# Swapping side chains on a minibinder against an archaeal enzyme

The target was a putative gamma-glutamylcyclotransferase from Archaea.

Target sequence: MKTLIFNNLIEKSKLNSKNSSNNNKRHDQKLNNLFVYGTLQHGKSRNYILKDLSYEKTILPDYKKVEPQTLGFPFIIQEEGSIVEGEVYFKVPDSLLERIDAIENEGVLYHRLLVKVKTIKEKEVEAFVYYPSEDLIKSYLEVSE

The starting minibinder, 94 residues long: SYYERIRRIGKQIVVTLRVFKRSGNTNVDDIANAFSLQIEDPDEAALELAMVAYEPKAFGLSKKEAEIIRKLASHPLFKKTLKRLGVPIPPASQ

Computed backbone of the complex, before any changes:
Amino acid sequence: MKTLIFNNLIEKSKLNSKNSSNNNKRHDQKLNNLFVYGTLQHGKSRNYILKDLSYEKTILPDYKKVEPQTLGFPFIIQEEGSIVEGEVYFKVPDSLLERIDAIENEGVLYHRLLVKVKTIKEKEVEAFVYYPSEDLIKSYLEVSE
Amino acid sequence: SYYERIRRIGKQIVVTLRVFKRSGNTNVDDIANAFSLQIEDPDEAALELAMVAYEPKAFGLSKKEAEIIRKLASHPLFKKTLKRLGVPIPPASQ
Repeated sequence: MKTLIFNNLIEKSKLNSKNSSNNNKRHDQKLNNLFVYGTLQHGKSRNYILKDLSYEKTILPDYKKVEPQTLGFPFIIQEEGSIVEGEVYFKVPDSLLERIDAIENEGVLYHRLLVKVKTIKEKEVEAFVYYPSEDLIKSYLEVSE
Repeated sequence: SYYERIRRIGKQIVVTLRVFKRSGNTNVDDIANAFSLQIEDPDEAALELAMVAYEPKAFGLSKKEAEIIRKLASHPLFKKTLKRLGVPIPPASQ
């Protein structure tokens, strides 16, 4: 868990540095894929944020969706052999990702990580996902006790 | 039922508060902003803060945590909504 999160934070830092130094004029043209498994999905309460973007039903391998009856919101954890069903949204602008980062409180509640998802057509797509922070998982376990 | 839903949302608030505590950030403005964005319905966000503030022991809160929740319920992001809904903000000594 820590190694995957740490590697993704390093890769995100490299991407941000690369964008600021080499791709300033292309900032508005950056294309991001976003895998969602909760309220951002089609037909869910926050989907209006993504409503104009194309999407496909996908799976995220080696993660498990946790939806405890006591807390009423889902998150995912890394678990070899498990899958999470969700949707990948394409061509997400950086400005929209920044808005979603704020909603997910990126850096405190969740970390935005790069993962590989598989579409219905069995194509592999690299996409961001919001993965719970270690502090969120620990706080969740304390409430569940 | 409605009461089960309320308890679930209240526990969500407690989980979020404790994440901020663990991260070393107990700034009320930052936590209030996180709650306002995390809970989609602004009326539910304010109501749930008030419910947790009235019954902190029912949610397993420490005295310090209960004080933070009361400050959050008095925060401008939630105060107008609680006034409009006719829900008084609990005093810090409860």

The site on the target combined hydrophobic residues, including Leu71, Phe73, Val108, Leu109, Leu136 and Val143, with polar ones such as Ser45, Arg46, Asp135 and Glu142. The binder met it with helix 1, helix 2 and the following loop. All structures and binding outcomes here were predicted, and none was measured. Each mutant was made from the running best, initially the starting design, and compared with it.

## Hydrophobic contacts and the binder's tail

The first mutant had methionine in place of Phe20, a helix 1 residue that rested against the target's Val108. It ranked far lower. No reliable binding pose emerged, suggesting that a flexible chain could not stand in for the flat ring.

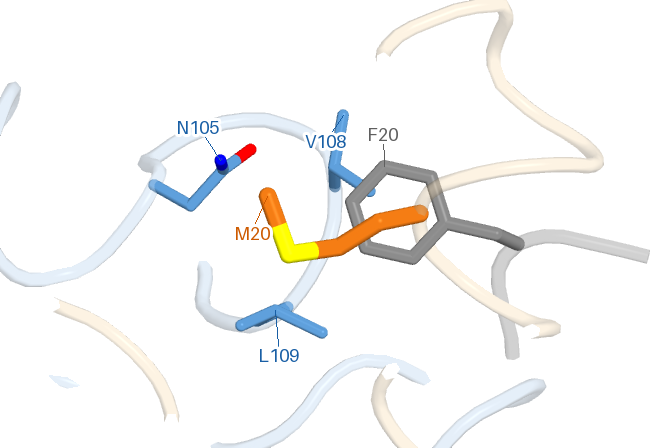
Methionine (orange) in place of the binder's Phe20 (gray), with target residues Asn105, Val108 and Leu109 in blue. Each close-up shows one of several predicted models, with close polar atoms joined by dashes; some don't hold up in repeat predictions, and the text doesn't count them.

On helix 2, phenylalanine went in place of Leu37, which lay against the target's Ala102 and Ile103 and hydrogen-bonded through its backbone to Arg46. Predicted affinity was lower. The binder could not be placed with confidence, perhaps because the ring was too bulky for this spot.

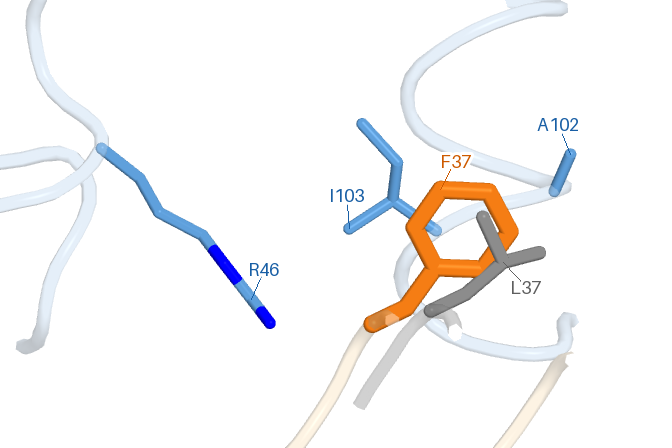
Phenylalanine in place of Leu37, with the target's Arg46, Ala102 and Ile103.

Leucine in place of Pro90 altered a loop near the binder's C terminus, at a residue with no lasting target contact. The swap was predicted to be tolerated but was not kept. Leucine made no lasting contact either.

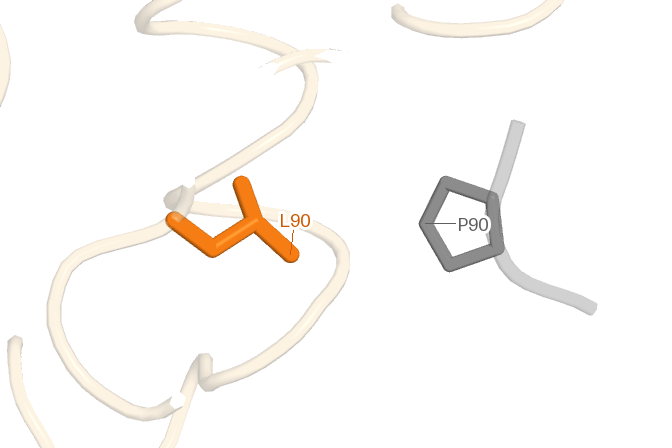
Leucine in place of Pro90, with the old binder overlaid on the new pose and no target residue nearby.

The next mutant combined leucine in place of Val19 with valine in place of Ala34. Val19 sat among the target's Val108, Leu109, Asp135 and Leu136, while Ala34 only grazed its Asn105. The pair ranked far worse and gave no dependable pose. Crowding at position 19 seemed plausible, but neither swap was tested alone.

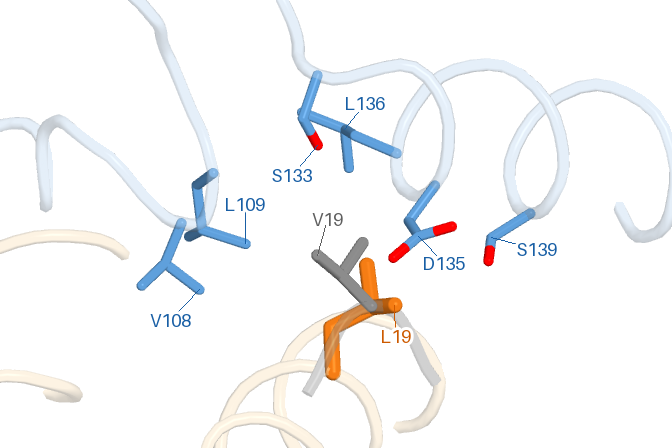
Leucine in place of Val19, with target residues including Val108, Leu109, Asp135 and Leu136.

## Along helix 1 and the loop after helix 2

Phenylalanine was put in place of Arg18, which only brushed the target's Ser139, Glu142 and Val143. This mutant ranked higher and became the running best. The ring lay against Glu142 and Val143, probably covering their nonpolar carbons better than a mobile, charged arginine had.

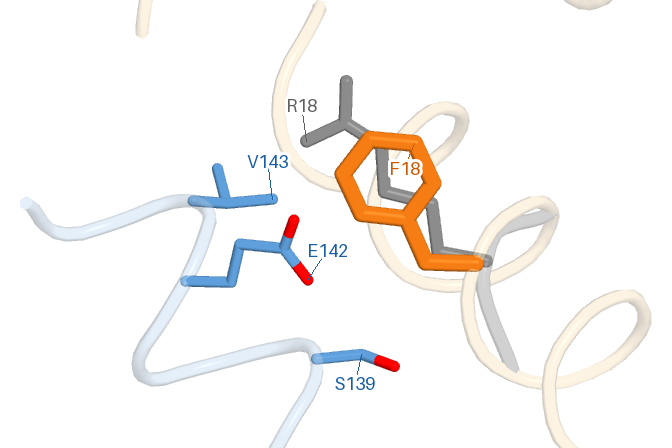
Phenylalanine in place of Arg18, with the target's Ser139, Glu142 and Val143.

Then came isoleucine in place of Thr16, which had no consistent partner on the target. The swap was predicted to be advantageous and was carried forward. Isoleucine reached the target's Phe73, presumably because a larger, wholly nonpolar side chain suited that ring. The binder's Gln12 and Gln38 also picked up contacts with the target's Gly72 and Leu109, respectively.

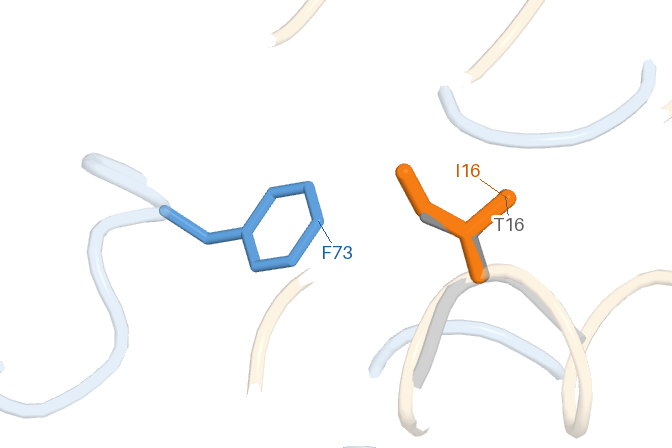
Isoleucine in place of Thr16, with the target's Phe73.

Isoleucine in place of Gln12 was paired with serine in place of Glu40. Gln12 lay along the target's Leu71, Gly72 and Phe73, and Glu40 formed a hydrogen bond with its Ser45 and a salt bridge with its Arg46. The mutant ranked worse. Isoleucine merely skimmed Leu71, and serine hardly reached Ser45 and Arg46, so lost reach at either position could have been responsible.

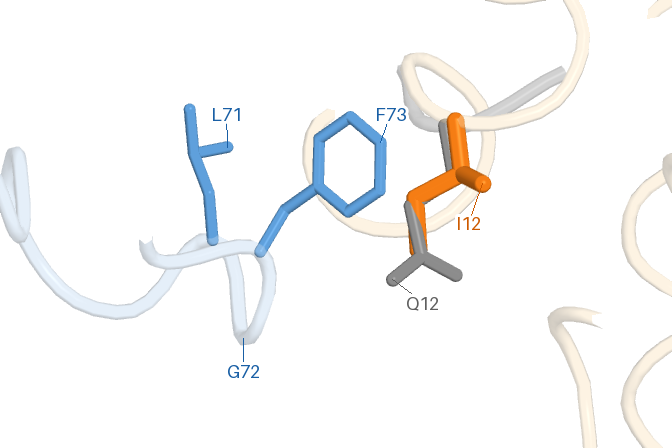
Isoleucine in place of Gln12, with the target's Leu71, Gly72 and Phe73.

With leucine in place of Phe20, the ring resting on the target's Val108, predicted affinity was far lower. There was no trustworthy pose. As with methionine, hydrophobic character alone was apparently not enough.

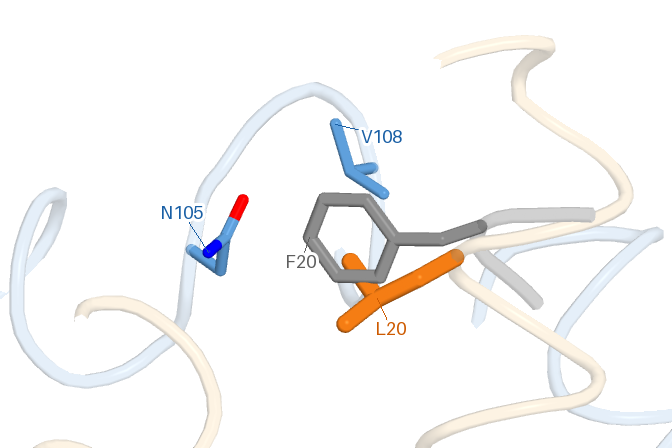
Leucine in place of Phe20, overlaid on the earlier pose, with the target's Asn105 and Val108.

## The polar borders and the outer helices

Lysine went in place of Arg22, which leaned on the target's Asp135 and Lys138, hydrogen-bonded to Ser139 and formed a salt bridge with Glu142. The mutant ranked far lower. Lysine still touched Asp135 and stayed near the like charge of Lys138, but made neither polar link. The binder's Phe18 also lost the target's Glu142, and its Val19 lost a backbone hydrogen bond to the target's Ser139. Arginine's reach and broad guanidinium group seemed to matter beyond its charge.

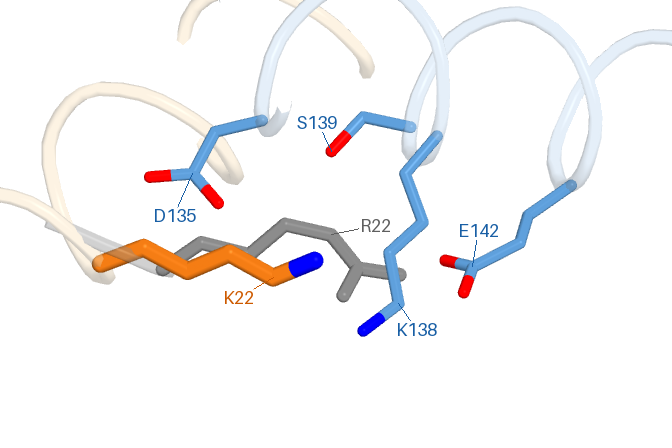
Lysine in place of Arg22, with the target's Asp135, Lys138, Ser139 and Glu142.

Another mutant carried asparagine in place of Arg8 and glutamine in place of Glu40. Arg8 touched the target's Gln69 and Thr70 and hydrogen-bonded to the Gln69 backbone, while Glu40 engaged the target's Ser45 and Arg46. The ranking hardly moved, and the running best stood. Asparagine retained only Thr70; glutamine kept the Ser45 hydrogen bond and Arg46 contact without the salt bridge. The lost links appeared dispensable, though the swaps might have offset each other.

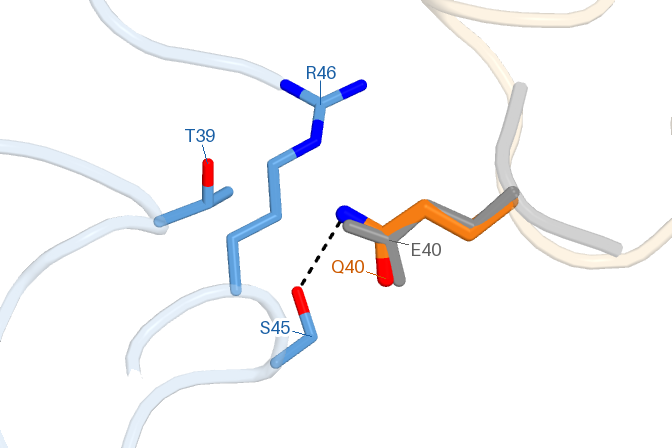
Glutamine in place of Glu40, with the target's Thr39, Ser45 and Arg46.

Arginine in place of Ser23 came with glycine in place of Glu48. Ser23 scarcely reached the target's Asp135, and Glu48, on helix 3, had no stable target contact. The pair ranked better, and both swaps entered the running best. Arginine formed a salt bridge with Asp135, hydrogen-bonded to the target's Gly107 backbone and lay against its Val108. Glycine found no partner, and the binder's Gln12 let go of the target's Leu71. Arginine was the likelier contributor, but no mutant isolated it.

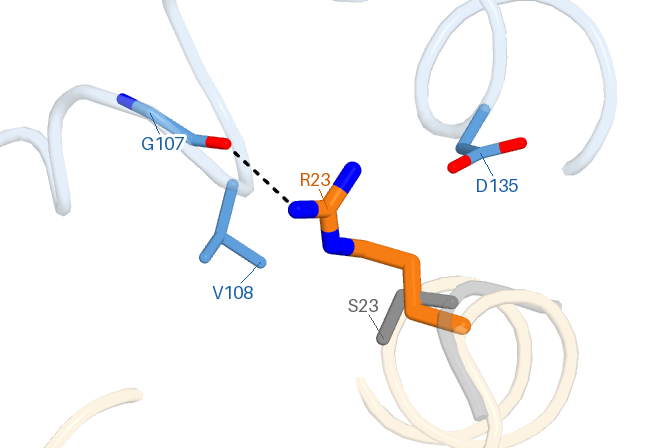
Arginine in place of Ser23, with the target's Gly107, Val108 and Asp135.

On helix 4, glutamine went in place of Ser74, which had no regular contact with the target. Predicted affinity was essentially unchanged, and the swap was left behind. Glutamine likewise stayed out of the interface.

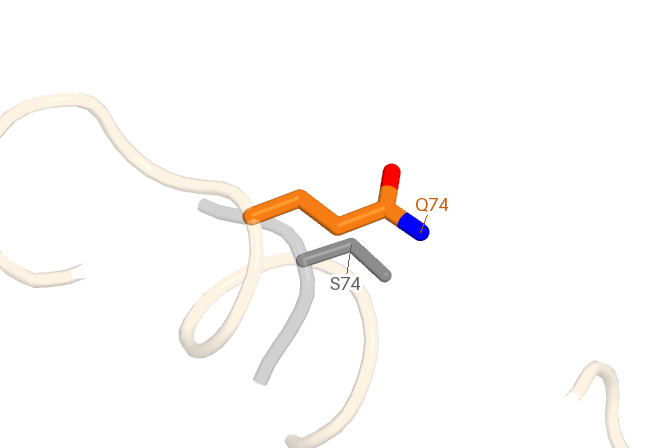
Glutamine in place of Ser74, with no target residue close enough to show.

## The contact face of helix 1

Tyrosine in place of Val14 changed a residue that touched the target's Val143. The swap was predicted to be severely damaging. Tyrosine still met Val143, but the binder's Phe18 lost both that residue and the target's Glu142. The large ring may have displaced its neighbour a helical turn away.

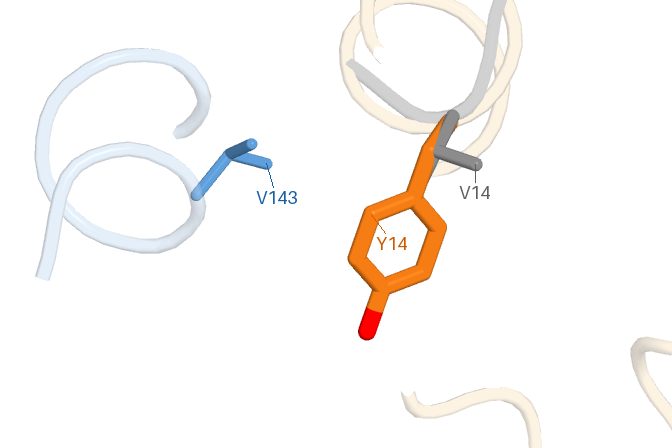
Tyrosine in place of Val14, with the old binder overlaid on the new pose beside the target's Val143.

Methionine in place of Phe20 returned, now with threonine in place of Glu40. The old residues contacted the target's Val108 and its Ser45 and Arg46, respectively. This mutant ranked far worse. Methionine only grazed Val108, and threonine touched the target's Lys2 instead. The binder's Phe18 gained the target's Ser139, while the binder's Leu37 lost the target's Ile103. Methionine alone had already ranked far lower, so threonine's share was unclear.

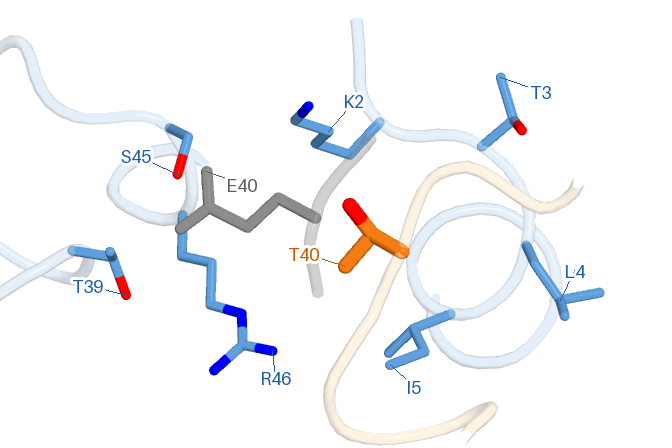
Threonine in place of Glu40, with target residues including Lys2, Ser45 and Arg46.

Serine was tried in place of Val19, which nestled among the target's Val108, Leu109, Asp135 and Leu136, its backbone hydrogen-bonded to Ser139. Predicted affinity was much lower, and no convincing pose formed. A small polar side chain probably left this largely nonpolar hollow poorly filled.

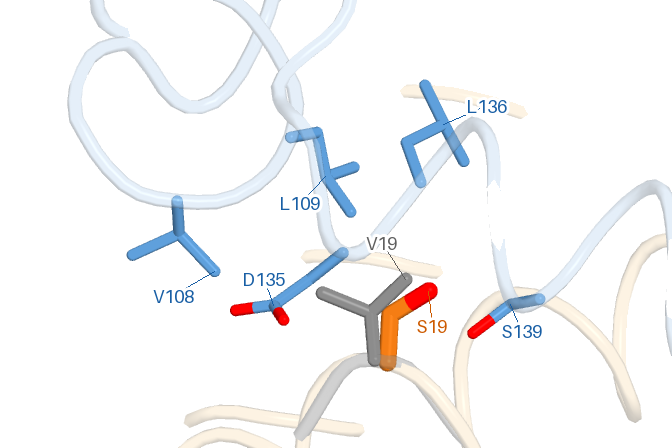
Serine in place of Val19, overlaid on the earlier pose, with the target's Val108, Leu109, Asp135, Leu136 and Ser139.

Methionine in place of Gln12, which by now touched only the target's Phe73, ranked about level with the running best and was not adopted. Methionine preserved that contact, hinting that a long, flexible side chain mattered more here than polarity.

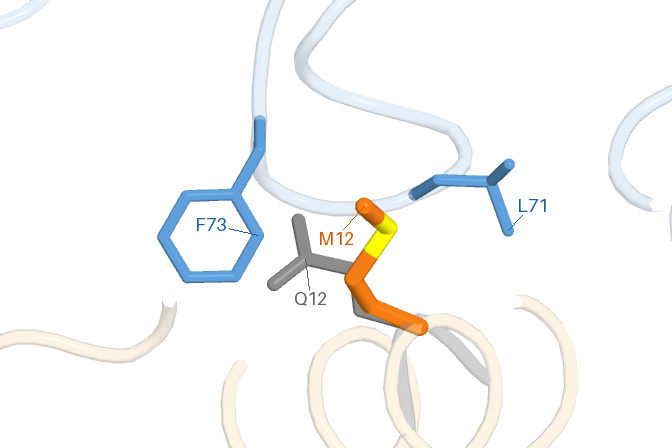
Methionine in place of Gln12, with the old binder overlaid on the new pose beside the target's Leu71 and Phe73.

Threonine in place of Phe20 put a small, branched residue where the ring had met the target's Val108. It ranked far lower. Threonine held no lasting contact, the binder shifted, and its Leu37 came away from the target's Ile103. The ring may have helped seat the whole binder.

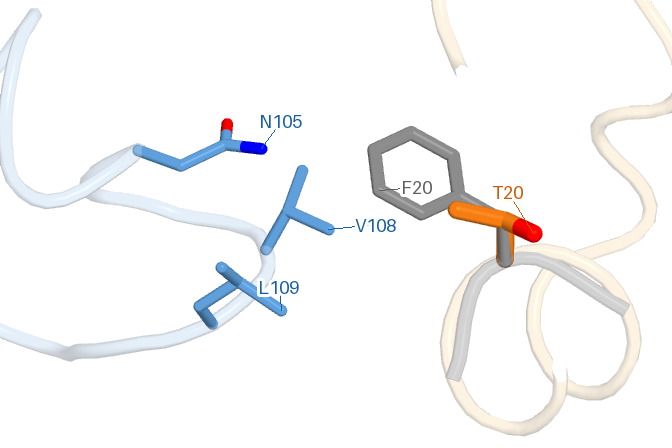
Threonine in place of Phe20, with the target's Asn105, Val108 and Leu109.

## The interface as a whole

The best design carried isoleucine in place of Thr16, phenylalanine in place of Arg18, arginine in place of Ser23 and glycine in place of Glu48. It ranked far higher than the start, with a confidently predicted interface.

Its sequence: SYYERIRRIGKQIVVILFVFKRRGNTNVDDIANAFSLQIEDPDEAALGLAMVAYEPKAFGLSKKEAEIIRKLASHPLFKKTLKRLGVPIPPASQ

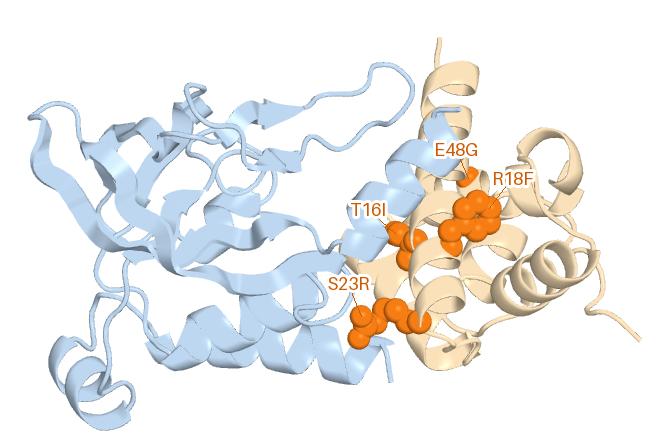
The final complex, with the target pale blue, the binder pale orange and side chains that differ from the start as orange spheres.

The predictions favored a closely fitted hydrophobic face on helix 1. The binder's Val15 lay against the target's Leu71, Tyr140 and Val143, and its Val19 and Phe20 met the patch around the target's Val108. Isoleucine suited position 16, although its contact with the target's Phe73 did not persist in the final model, and phenylalanine suited position 18. On helix 2, leucine was preferred to phenylalanine at 37.

Near the target's Asp135, the predictions favored arginine at binder position 22 and, less certainly, at 23. The final model no longer showed Arg22's links to the target's Ser139 and Glu142, so the reason for that preference remained tentative. Long side chains, glutamine or methionine at 12 and glutamate or glutamine at 40, maintained contact with the target's loops.

The swaps to avoid, by these predictions, were a nonaromatic residue at binder position 20, serine or possibly a larger side chain at 19, a bulky ring at 14 or 37, and lysine at 22.